Q: The target is UPF0235 protein A2987_01395, or possibly one domain of it, and the binder is an antibody Fv.

Target sequence: MKIFVKVKPNSKEERLEKMDENNYSVWVKEKPREGRANLAAIKILAEHFGVSKSNVILLKGRTSKQKIFEIDKGIS

Starting binder: VH: EVQLVESGGGLVQPGGSLRLSCAASGFTIKSKAMHWVRQAPGKGLEWVGAIIPRIRSTNYADSVKGRFTISADTSKNTAYLQMNSLRAEDTAVYYCARQDIEDKYSFLAYWGQGTLVTVSS VL: DIQMTQSPSSLSASVGDRVTITCRASQVINRWLAWYQQKPGKAPKLLIYAASTLQSGVPSRFSGSGSGTDFTLTISSLQPEDFATYYCQQLFNTPWTFGQGTKVEIK

Computed backbone of the complex, before any changes:
């Protein structure tokens, strides 16, 4: 399943907001450098979808605040 | 020992409101997904929604979206179900349950005893 | 939404019988399926998760199989305490829907 995520770095609190089935906003405490915000977003998405972090795959937007993730719920 | 205790059920008129509580002990709810599941008299189980308190993630069944709100108070280790605009079809025993994860798969291993909500004139 | 259809809706069986209950998902859910037992006036009890993994403390006469859309709960030799209603649940996507239930009654 592909989802579109707005990542908001430098937040005081971690938070997830579902806009619709495929669109999310995620607030992370981390700064937007060296993939730290990306890793924090992956953790939050994994918790929300009930999967391991390895099943949350950043497909596009590594350096953009607007990102595309794949949520893999296969056997792997 | 993990325990979940629901409270706040009762008789309410259509269009009314009620707030249910799920008090947890033996674990901290902050980073756990907490679910509400209901069962109408003589009927099957229906998933209502869930919250992950740490990230304020909520999800709802379509049948309750816009009318029900799930929240949590981590200082009281308690989850809540605020039910507004109640209808006769909301009459059910309401359970809370804790989601666990093993080998990447989720399931509901711990359940409360349930609290009865009756919506009737 | 993913619909879960159980079959049969009810069945009658004797102690010692082999009982089979099926659950079908309206779309592929891989192994994101759990089975629960519920007795009157009680909360559901988890029996099986990940389609086939037996929960701790659940008797080995219970087993689960299937992957994808078709799943089976089997009780190899029915015991008096197994007369209950059984539910499947998918946890693949929200809403985490249940099957309608299968009531297992004494014959």
């Amino acid at each position: 399943m592909k989802i579109f995520v707005k990542v908001k770095p430098n937040s005081k609190e971690e938070r997830l907001e579902k806009m619709d089935e495929n669109n999310y906003s995620v607030w992370v405490k981390e700064k937007p450098r060296e993939g730290r915000a990306n890793l924090a977003a992956i953790k939050i998405l994994a918790e929300h979808f009930g999967v391991s972090k390895s099943n949350v795959i950043l497909l596009k937007g590594r350096t953009s605040k607007q990102k595309i993730f794949e949520i893999d719920k296969g056997i792997s | 020992e993990v325990q979940l205790v629901e409270s706040g059920g009762g008789l309410v008129q259509p269009g009314g409101s009620l707030r249910l509580s799920c008090a947890a002990s033996g674990f901290t709810i902050k980073s756990k997904a907490m679910h509400w599941v209901r069962q109408a008299p003589g009927k099957g189980l229906e998933w209502v929604g869930a919250i992950i308190p740490r990230i304020r993630s909520t999800n709802y069944a379509d049948s309750v979206k816009g009318r029900f709100t799930i929240s949590a108070d981590t200082s009281k280790n308690t989850a809540y179900l605020q039910m507004n605009s109640l209808r006769a079809e909301d009459t059910a025993v309401y359970y809370c349950a804790r989601q666990d994860i093993e080998d990447k798969y989720s399931f509901l291993a711990y359940w409360g005893q349930g609290t009865l909500v009756t919506v009737s004139s | 939404d993913i619909q879960m259809t159980q079959s049969p809706s009810s069945l009658s069986a004797s102690v010692g019988d082999r009982v089979t209950i099926t659950c079908r998902a309206s779309q592929v859910i891989n192994r994101w399926l759990a089975w629960y037992q519920q007795k009157p006036g009680k909360a559901p009890k988890l029996l099986i998760y990940a389609a086939s993994t037996l929960q701790s403390g659940v008797p080995s006469r219970f087993s689960g199989s299937g992957s994808g859309t078709d799943f089976t709960l089997t009780i190899s030799s029915l015991q008096p305490e197994d007369f209950a209603t059984y539910y499947c649940q998918q946890l693949f996507n929200t809403p985490w829907t249940f099957g309608q239930g299968t009531k297992v009654e004494i014959k």

What is the site like?

A: It spans a helix bearing Lys43, Ile44, Glu47 and His48, a strand with Leu16, and loops carrying Glu13, Glu14, Gly50, Val51, Lys73 and Ile75. Binder residues are marked HC (heavy chain) or LC (light chain) and numbered sequentially along each; unmarked residues are the target's. Every structure and outcome here is computed, not measured.

Q: Each round builds on the best design so far, the incumbent. Does LC Phe92Ala weaken the interaction?

A: No, it is predicted to tighten, and the variant becomes the incumbent. In CDR-L3, LC Ala92 gives up the ring's contact with Lys73 but keeps the backbone hydrogen bond to it. The binder resettles, gaining a hydrogen bond from HC Asn59 to the His48 backbone while losing the salt bridge between HC Arg56 and Glu13. A smaller side chain may allow better seating.

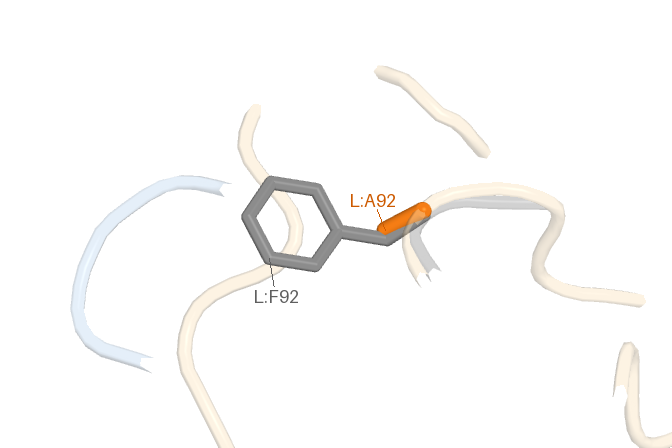
LC Phe92Ala, with the old binder overlaid on the new pose and no target residue near enough to draw; close-ups show old side chains gray, new ones orange and target residues blue. In every panel, a dashed line is a polar contact in that particular model; only those that persist from model to model count as bonds in the text.

Q: Is HC Ile52Leu an improvement or a regression?

A: A predicted regression. Either side chain at this CDR-H2 position rests against Glu47, so the contacts don't explain it. Isoleucine branches closer to the backbone, which may suit the space better.

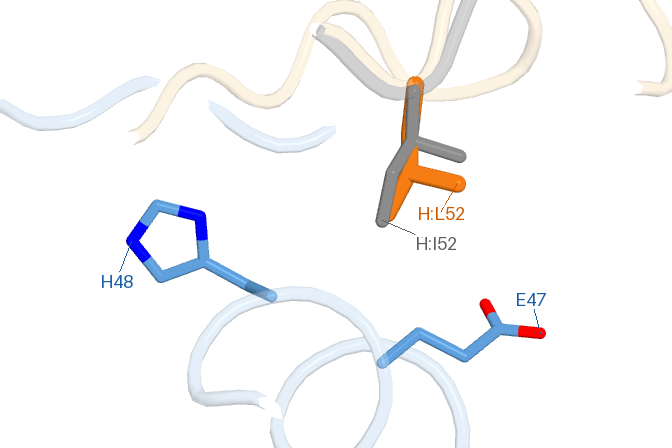
HC Ile52Leu beside target Glu47 and His48.

Q: Up, down or flat after HC Ile55Met?

A: Sharply down, in the prediction. HC Ile55 in CDR-H2 lies against Ile44 and makes a backbone hydrogen bond with Leu16. With methionine, no reliable binding arrangement emerges. It is also hydrophobic, but longer and more flexible, so shape probably matters.

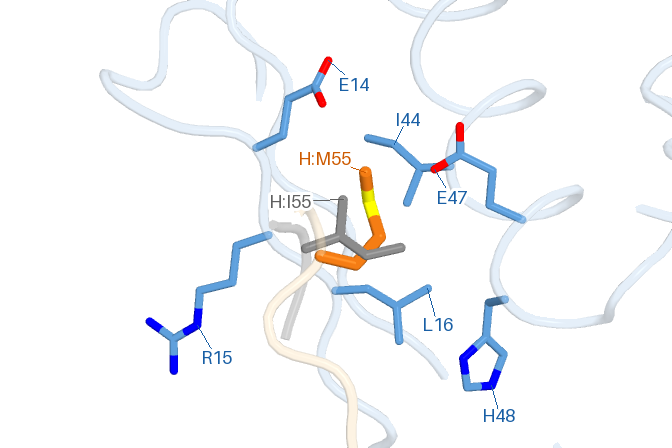
HC Ile55Met near target Leu16, Ile44 and Glu47.

Q: Which way does binding move with HC Ile52Trp?

A: Far downward, as modelled. Tryptophan keeps the Glu47 contact, hydrogen-bonds to that residue's backbone and reaches His48. However, the binder moves, and HC Ser57 and HC Asn59 each lose a contact with His48. Together with leucine, this suggests a space fitted to isoleucine, where extra contacts cannot make up for a different shape.

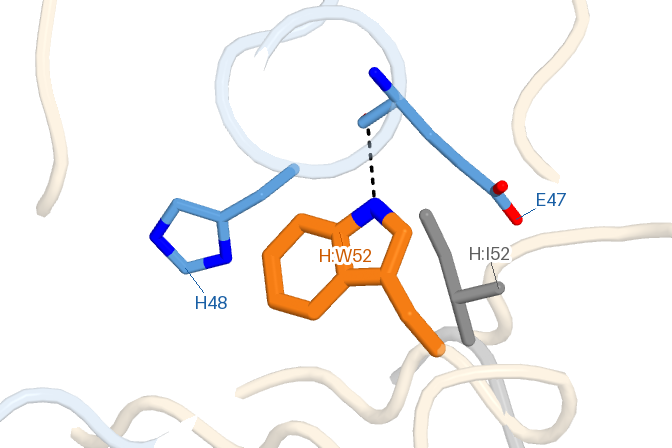
HC Ile52Trp beside target Glu47 and His48.

Q: Does LC Ile29Arg weaken the interaction?

A: No, the computed interaction tightens, and the substitution is kept. This CDR-L1 isoleucine has no consistent target contact, and arginine only grazes Lys73 and Gly74, too little to account for the gain.

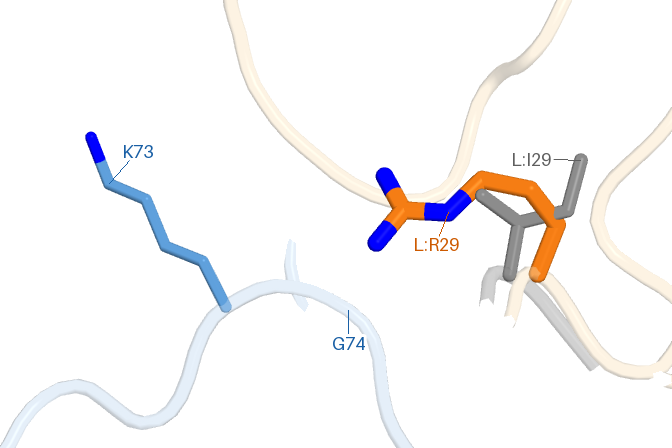
LC Ile29Arg near target Lys73 and Gly74, with the old binder overlaid on the new pose.

Q: Is HC Lys32Tyr better or worse than the new incumbent?

A: Much worse, by prediction. Neither residue at this CDR-H1 position holds on to the target, yet the binder repositions. HC Asn59 loses its bond to His48 and HC Ile101 leaves Glu47, though other contacts form. The effect seems indirect, perhaps through loop shape or charge.

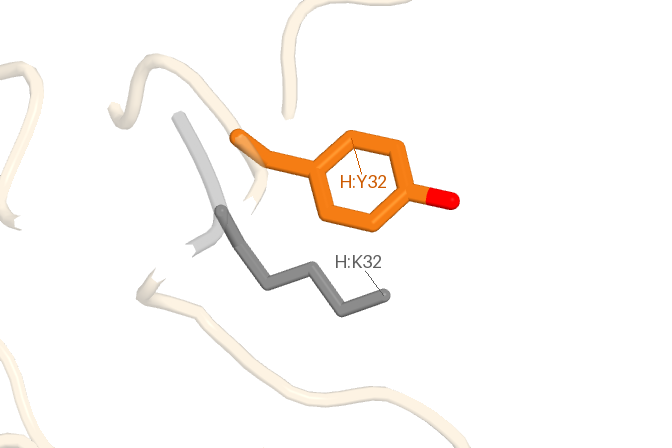
HC Lys32Tyr, with no target residue near enough to draw.

Q: Up, down or flat after HC Ile55Asp?

A: Predicted binding is far down. The incumbent's isoleucine nestles against Glu14 and Ile44 while bonding to the Leu16 backbone, and the aspartate variant cannot be placed with confidence. Like methionine, aspartate lacks isoleucine's shape, and its charge is probably unwelcome beside Glu14.

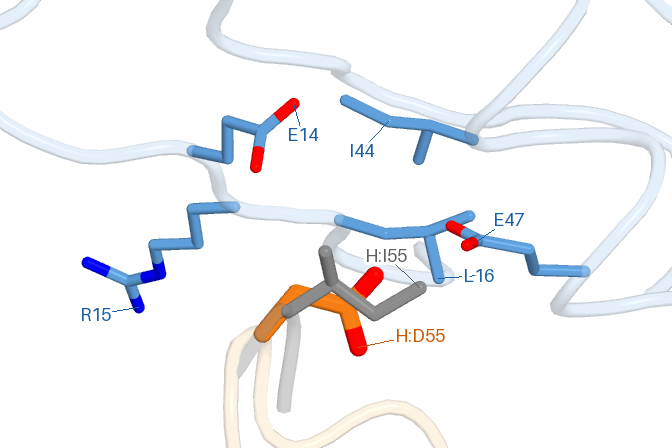
HC Ile55Asp overlaid on the earlier pose, near target Glu14, Leu16 and Ile44.

Q: Which direction with HC Asn59Tyr/Ile101Leu and LC Val28His?

A: Steeply downward, in the model. In the incumbent, HC Asn59 in CDR-H2 bonds to the His48 backbone, HC Ile101 in CDR-H3 leans on Glu47, and LC Val28 in CDR-L1 brushes Ile75. The variant yields no dependable complex, and this round alone cannot say which substitution is responsible.

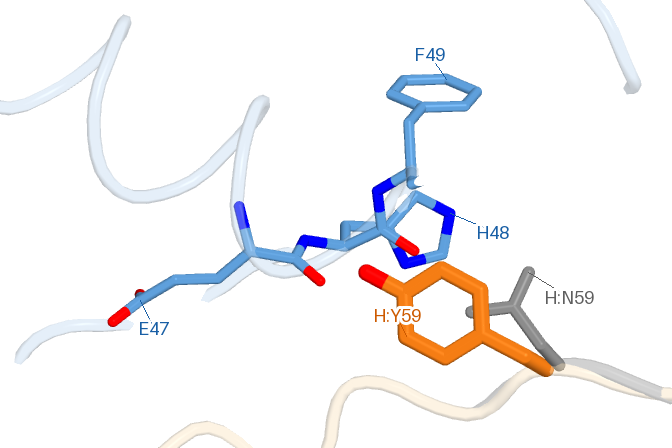
HC Asn59Tyr overlaid on the earlier pose, near target Glu47, His48 and Phe49.

Q: Does HC Asn59Tyr alone weaken the interaction?

A: Yes, it is predicted to weaken it greatly. Tyrosine lies against His48 and hydrogen-bonds to it, but asparagine's bond to the backbone goes. The binder realigns, and HC Ser57 loses its own hydrogen bond to His48. The ring may crowd this spot, which could be enough to explain the previous round.

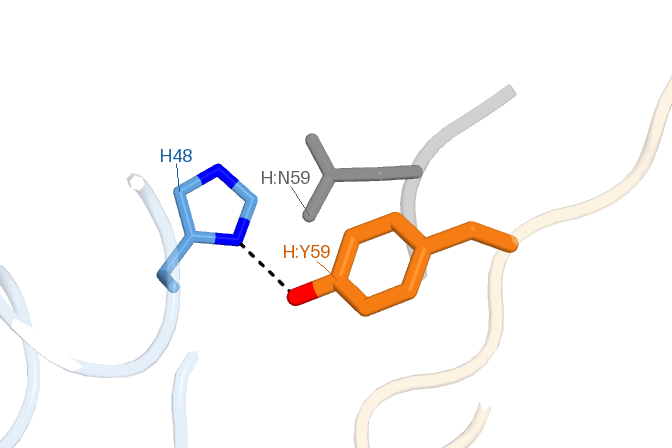
HC Asn59Tyr beside target His48.

Q: Improvement or regression with HC Ser57Asp and LC Gln27Tyr/Thr94Ala?

A: A large predicted regression. HC Ser57 in CDR-H2 touches and hydrogen-bonds to His48, LC Thr94 in CDR-L3 bonds backbone to backbone with Phe49, and LC Gln27 in CDR-L1 has no lasting contact. The variant's placement is uncertain. Aspartate near Glu47 might be repelled, but its effect is not isolated.

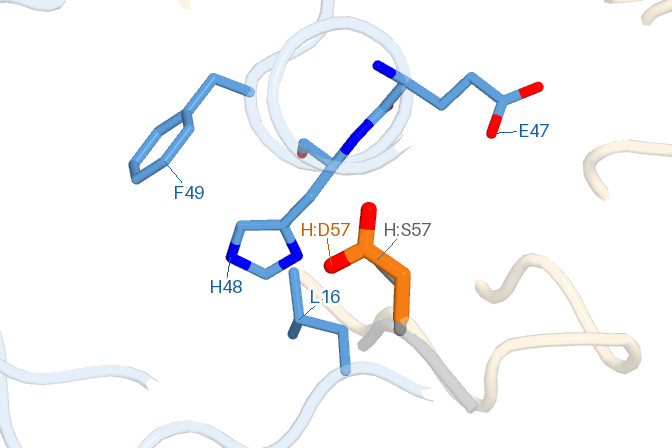
HC Ser57Asp overlaid on the earlier pose, near target Glu47, His48 and Phe49.

Q: Up, down or flat after HC Arg56Thr/Ser57Leu and LC Arg29Phe?

A: Well down, as computed, with no trustworthy complex. HC Arg56 in CDR-H2 lies along Arg15 despite their shared charge, and LC Arg29 skims Lys73 and Gly74. Leucine cannot make HC Ser57's side-chain hydrogen bond to His48, although any of the substitutions could contribute.

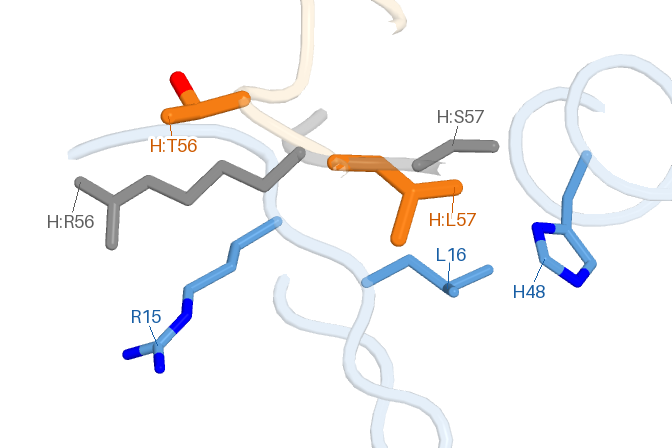
HC Arg56Thr/Ser57Leu near target Arg15, Leu16 and His48.

Q: Where does binding go with HC Ile55Glu?

A: It is predicted to fall steeply. Isoleucine's fit against Glu14, Leu16 and Ile44 again gives way to an unresolved arrangement. Both acids and neutral methionine fare badly, so a compact, branched hydrophobic side chain seems to be what fits.

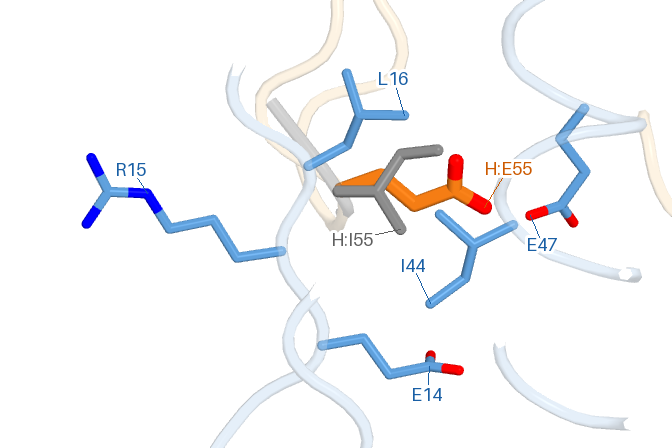
HC Ile55Glu overlaid on the earlier pose, near target Glu14, Leu16 and Ile44.

Q: Do HC Arg54Ser/Arg56Gln and LC Leu91His weaken the interaction?

A: Yes, severely, in the prediction. HC Arg54 in CDR-H2 forms salt bridges with Glu14 and Glu47, despite nearby Lys43. HC Arg56 flanks Arg15, and LC Leu91 in CDR-L3 just reaches Gly50. The variant has no convincing placement. Removing positive charge from an acidic patch is a plausible cause, though not separated here.

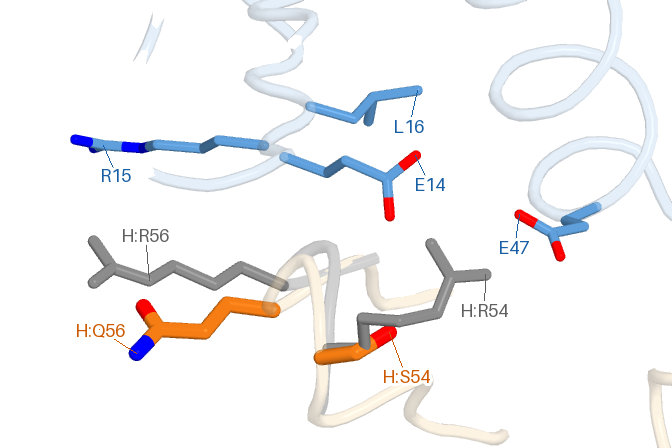
HC Arg54Ser/Arg56Gln overlaid on the earlier pose, near target Glu14, Arg15 and Glu47.

Q: Improvement or regression with HC Arg54His and LC Ala92Val/Asn93Gln?

A: A large modelled regression. Histidine offers a hydrogen bond to Glu47 in place of the salt bridges. As the binder reorients, LC Val92 engages Lys73, whereas LC Ala92 only skirts Gly50 and Val51 in the incumbent. LC Gln93 loses asparagine's backbone bond to Gly50 and most of its contact with Lys73. Either chain could contribute to the drop.

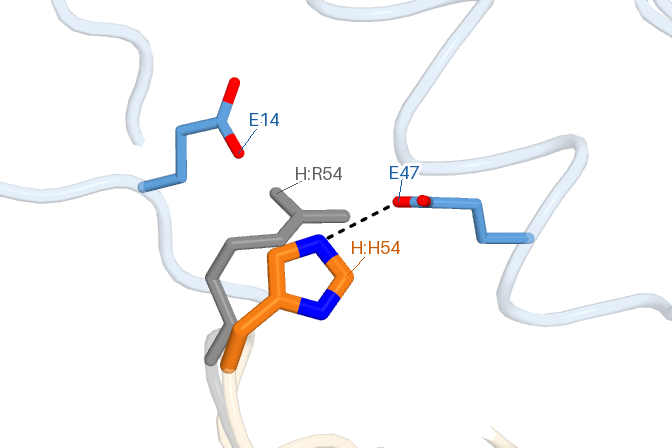
HC Arg54His near target Glu14 and Glu47.

Q: Up, down or flat after HC Arg54His/Ile101His and LC Thr94Tyr?

A: Far down, by prediction. This time HC His54 touches and hydrogen-bonds to Glu14, again without salt bridges. HC His101 loses the Glu47 contact, and LC Tyr94 trades the backbone bond with Phe49 for a glancing touch on His48. Blame cannot be assigned, but short, mostly neutral histidine seems unable to span the glutamates.

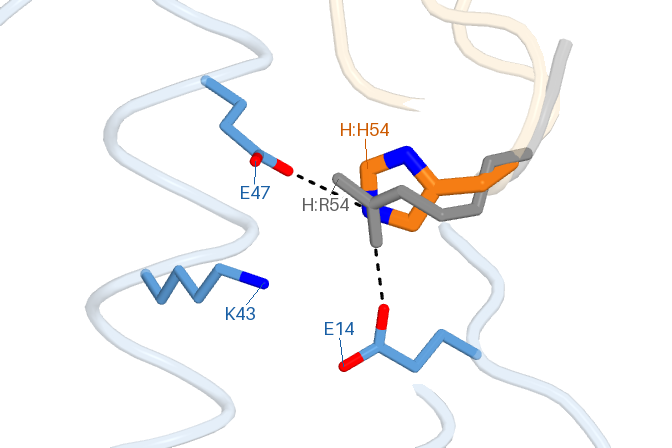
HC Arg54His near target Glu14, Lys43 and Glu47.

Q: Which direction with HC Arg56Leu and LC Arg29Leu/Leu91Gln?

A: Downward, as predicted. HC Leu56 keeps the Arg15 contact without the like charge, LC Leu29 grazes Ile75 instead of Lys73 and Gly74, and LC Gln91 goes from brushing Gly50 to a backbone hydrogen bond with Lys73. In the altered arrangement, HC Asn59 loses its bond to His48 and HC Ile101 leaves Glu47. Relieving an apparent repulsion does not ensure a net gain.

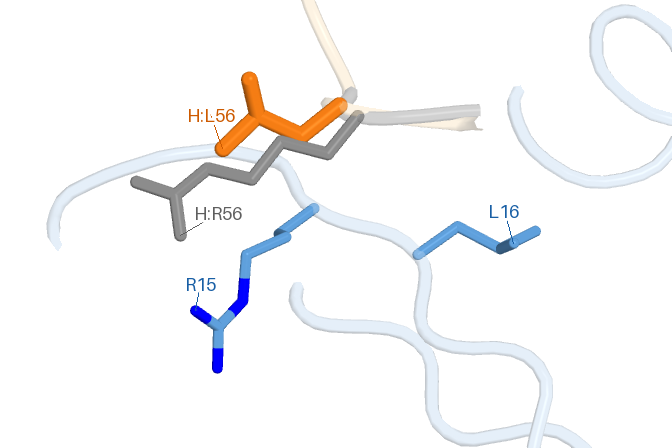
HC Arg56Leu near target Arg15 and Leu16.

Q: Does HC Arg54Ser alone weaken the interaction?

A: Yes, the predicted loss is large, and no reliable complex forms. Short, uncharged serine cannot replace the salt bridges to Glu14 and Glu47. This isolates the position and, consistent with the histidine variants, suggests that arginine's reach and charge anchor the binder.

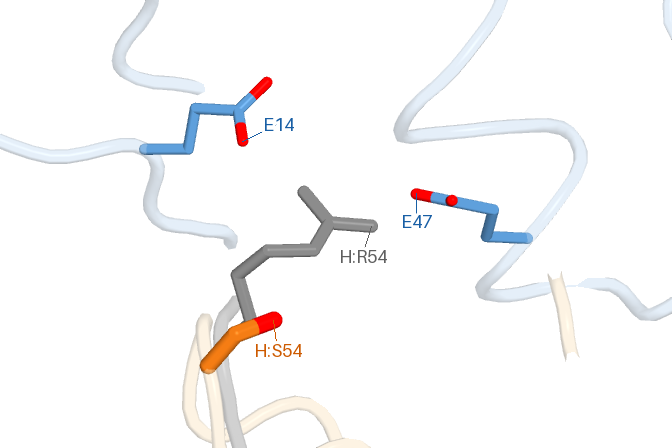
HC Arg54Ser overlaid on the earlier pose, near target Glu14 and Glu47.

Q: Improvement or regression with HC Ile101Leu/Glu102Lys and LC Val28His?

A: A predicted improvement, and all are kept. HC Leu101 meets Val51 rather than Glu47, a more natural partner for a hydrophobic side chain. HC Lys102, like the glutamate it replaces, has no stable contact, and LC His28 stays peripheral, near Gly74 and Ile75. The binder adjusts, losing HC Asn59's bond to His48, while HC Ser106 bonds to the Gly50 backbone and LC Asn30 to that of Lys73. No single substitution can take the credit.

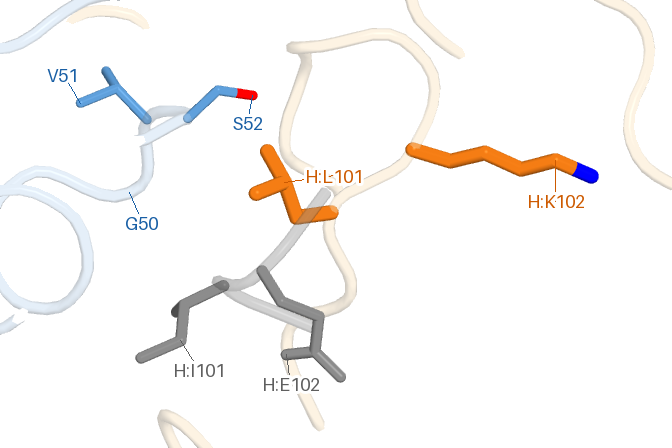
HC Ile101Leu/Glu102Lys near target Gly50, Val51 and Ser52, with the old binder overlaid on the new pose.

Q: Which design is best overall?

A: That one, carrying HC Ile101Leu/Glu102Lys and LC Val28His/Ile29Arg/Phe92Ala. It is predicted to bind far better than the start, with a confidently modelled interface.

Final binder: VH: EVQLVESGGGLVQPGGSLRLSCAASGFTIKSKAMHWVRQAPGKGLEWVGAIIPRIRSTNYADSVKGRFTISADTSKNTAYLQMNSLRAEDTAVYYCARQDLKDKYSFLAYWGQGTLVTVSS VL: DIQMTQSPSSLSASVGDRVTITCRASQHRNRWLAWYQQKPGKAPKLLIYAASTLQSGVPSRFSGSGSGTDFTLTISSLQPEDFATYYCQQLANTPWTFGQGTKVEIK

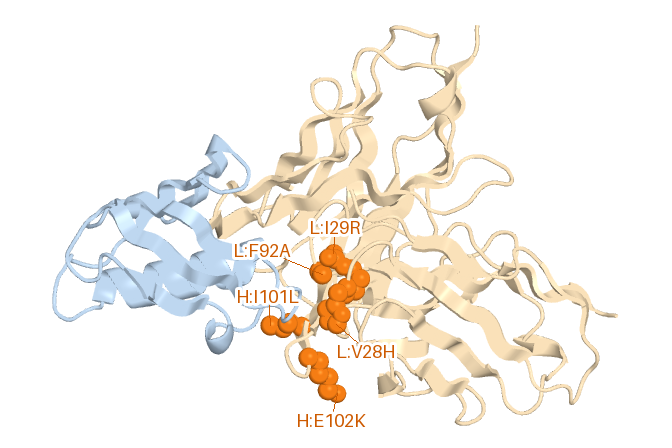
The final complex, with the target pale blue, the binder pale orange and side chains that differ from the start as orange spheres.

Q: What does this target want from a binder?

A: The predictions favor an intact CDR-H2. That means long, positive HC Arg54 bridging Glu14 and Glu47, branched HC Ile55 against Ile44 with its backbone bonded to Leu16, and HC Ile52 against Glu47. Small, polar HC Ser57 bonds to His48, and HC Arg56 pairs with Glu13 in the final model, though neither is tested alone.

Toward the other side of the site, they favor hydrophobic HC Leu101 and LC Trp32 against Val51, small LC Ala92, and hydrogen bonds to the target's backbone, from HC Ser106 to Gly50 and from LC Asn30 and LC Trp32 to Lys73. LC Arg29 helps for reasons its contacts leave unclear.

They disfavor shortening or neutralizing HC Arg54, reshaping HC Ile52, putting acids or methionine at HC 55, and placing tyrosine at HC 32 or HC 59. A new local contact is worth little in these models if it unseats the rest of the interface.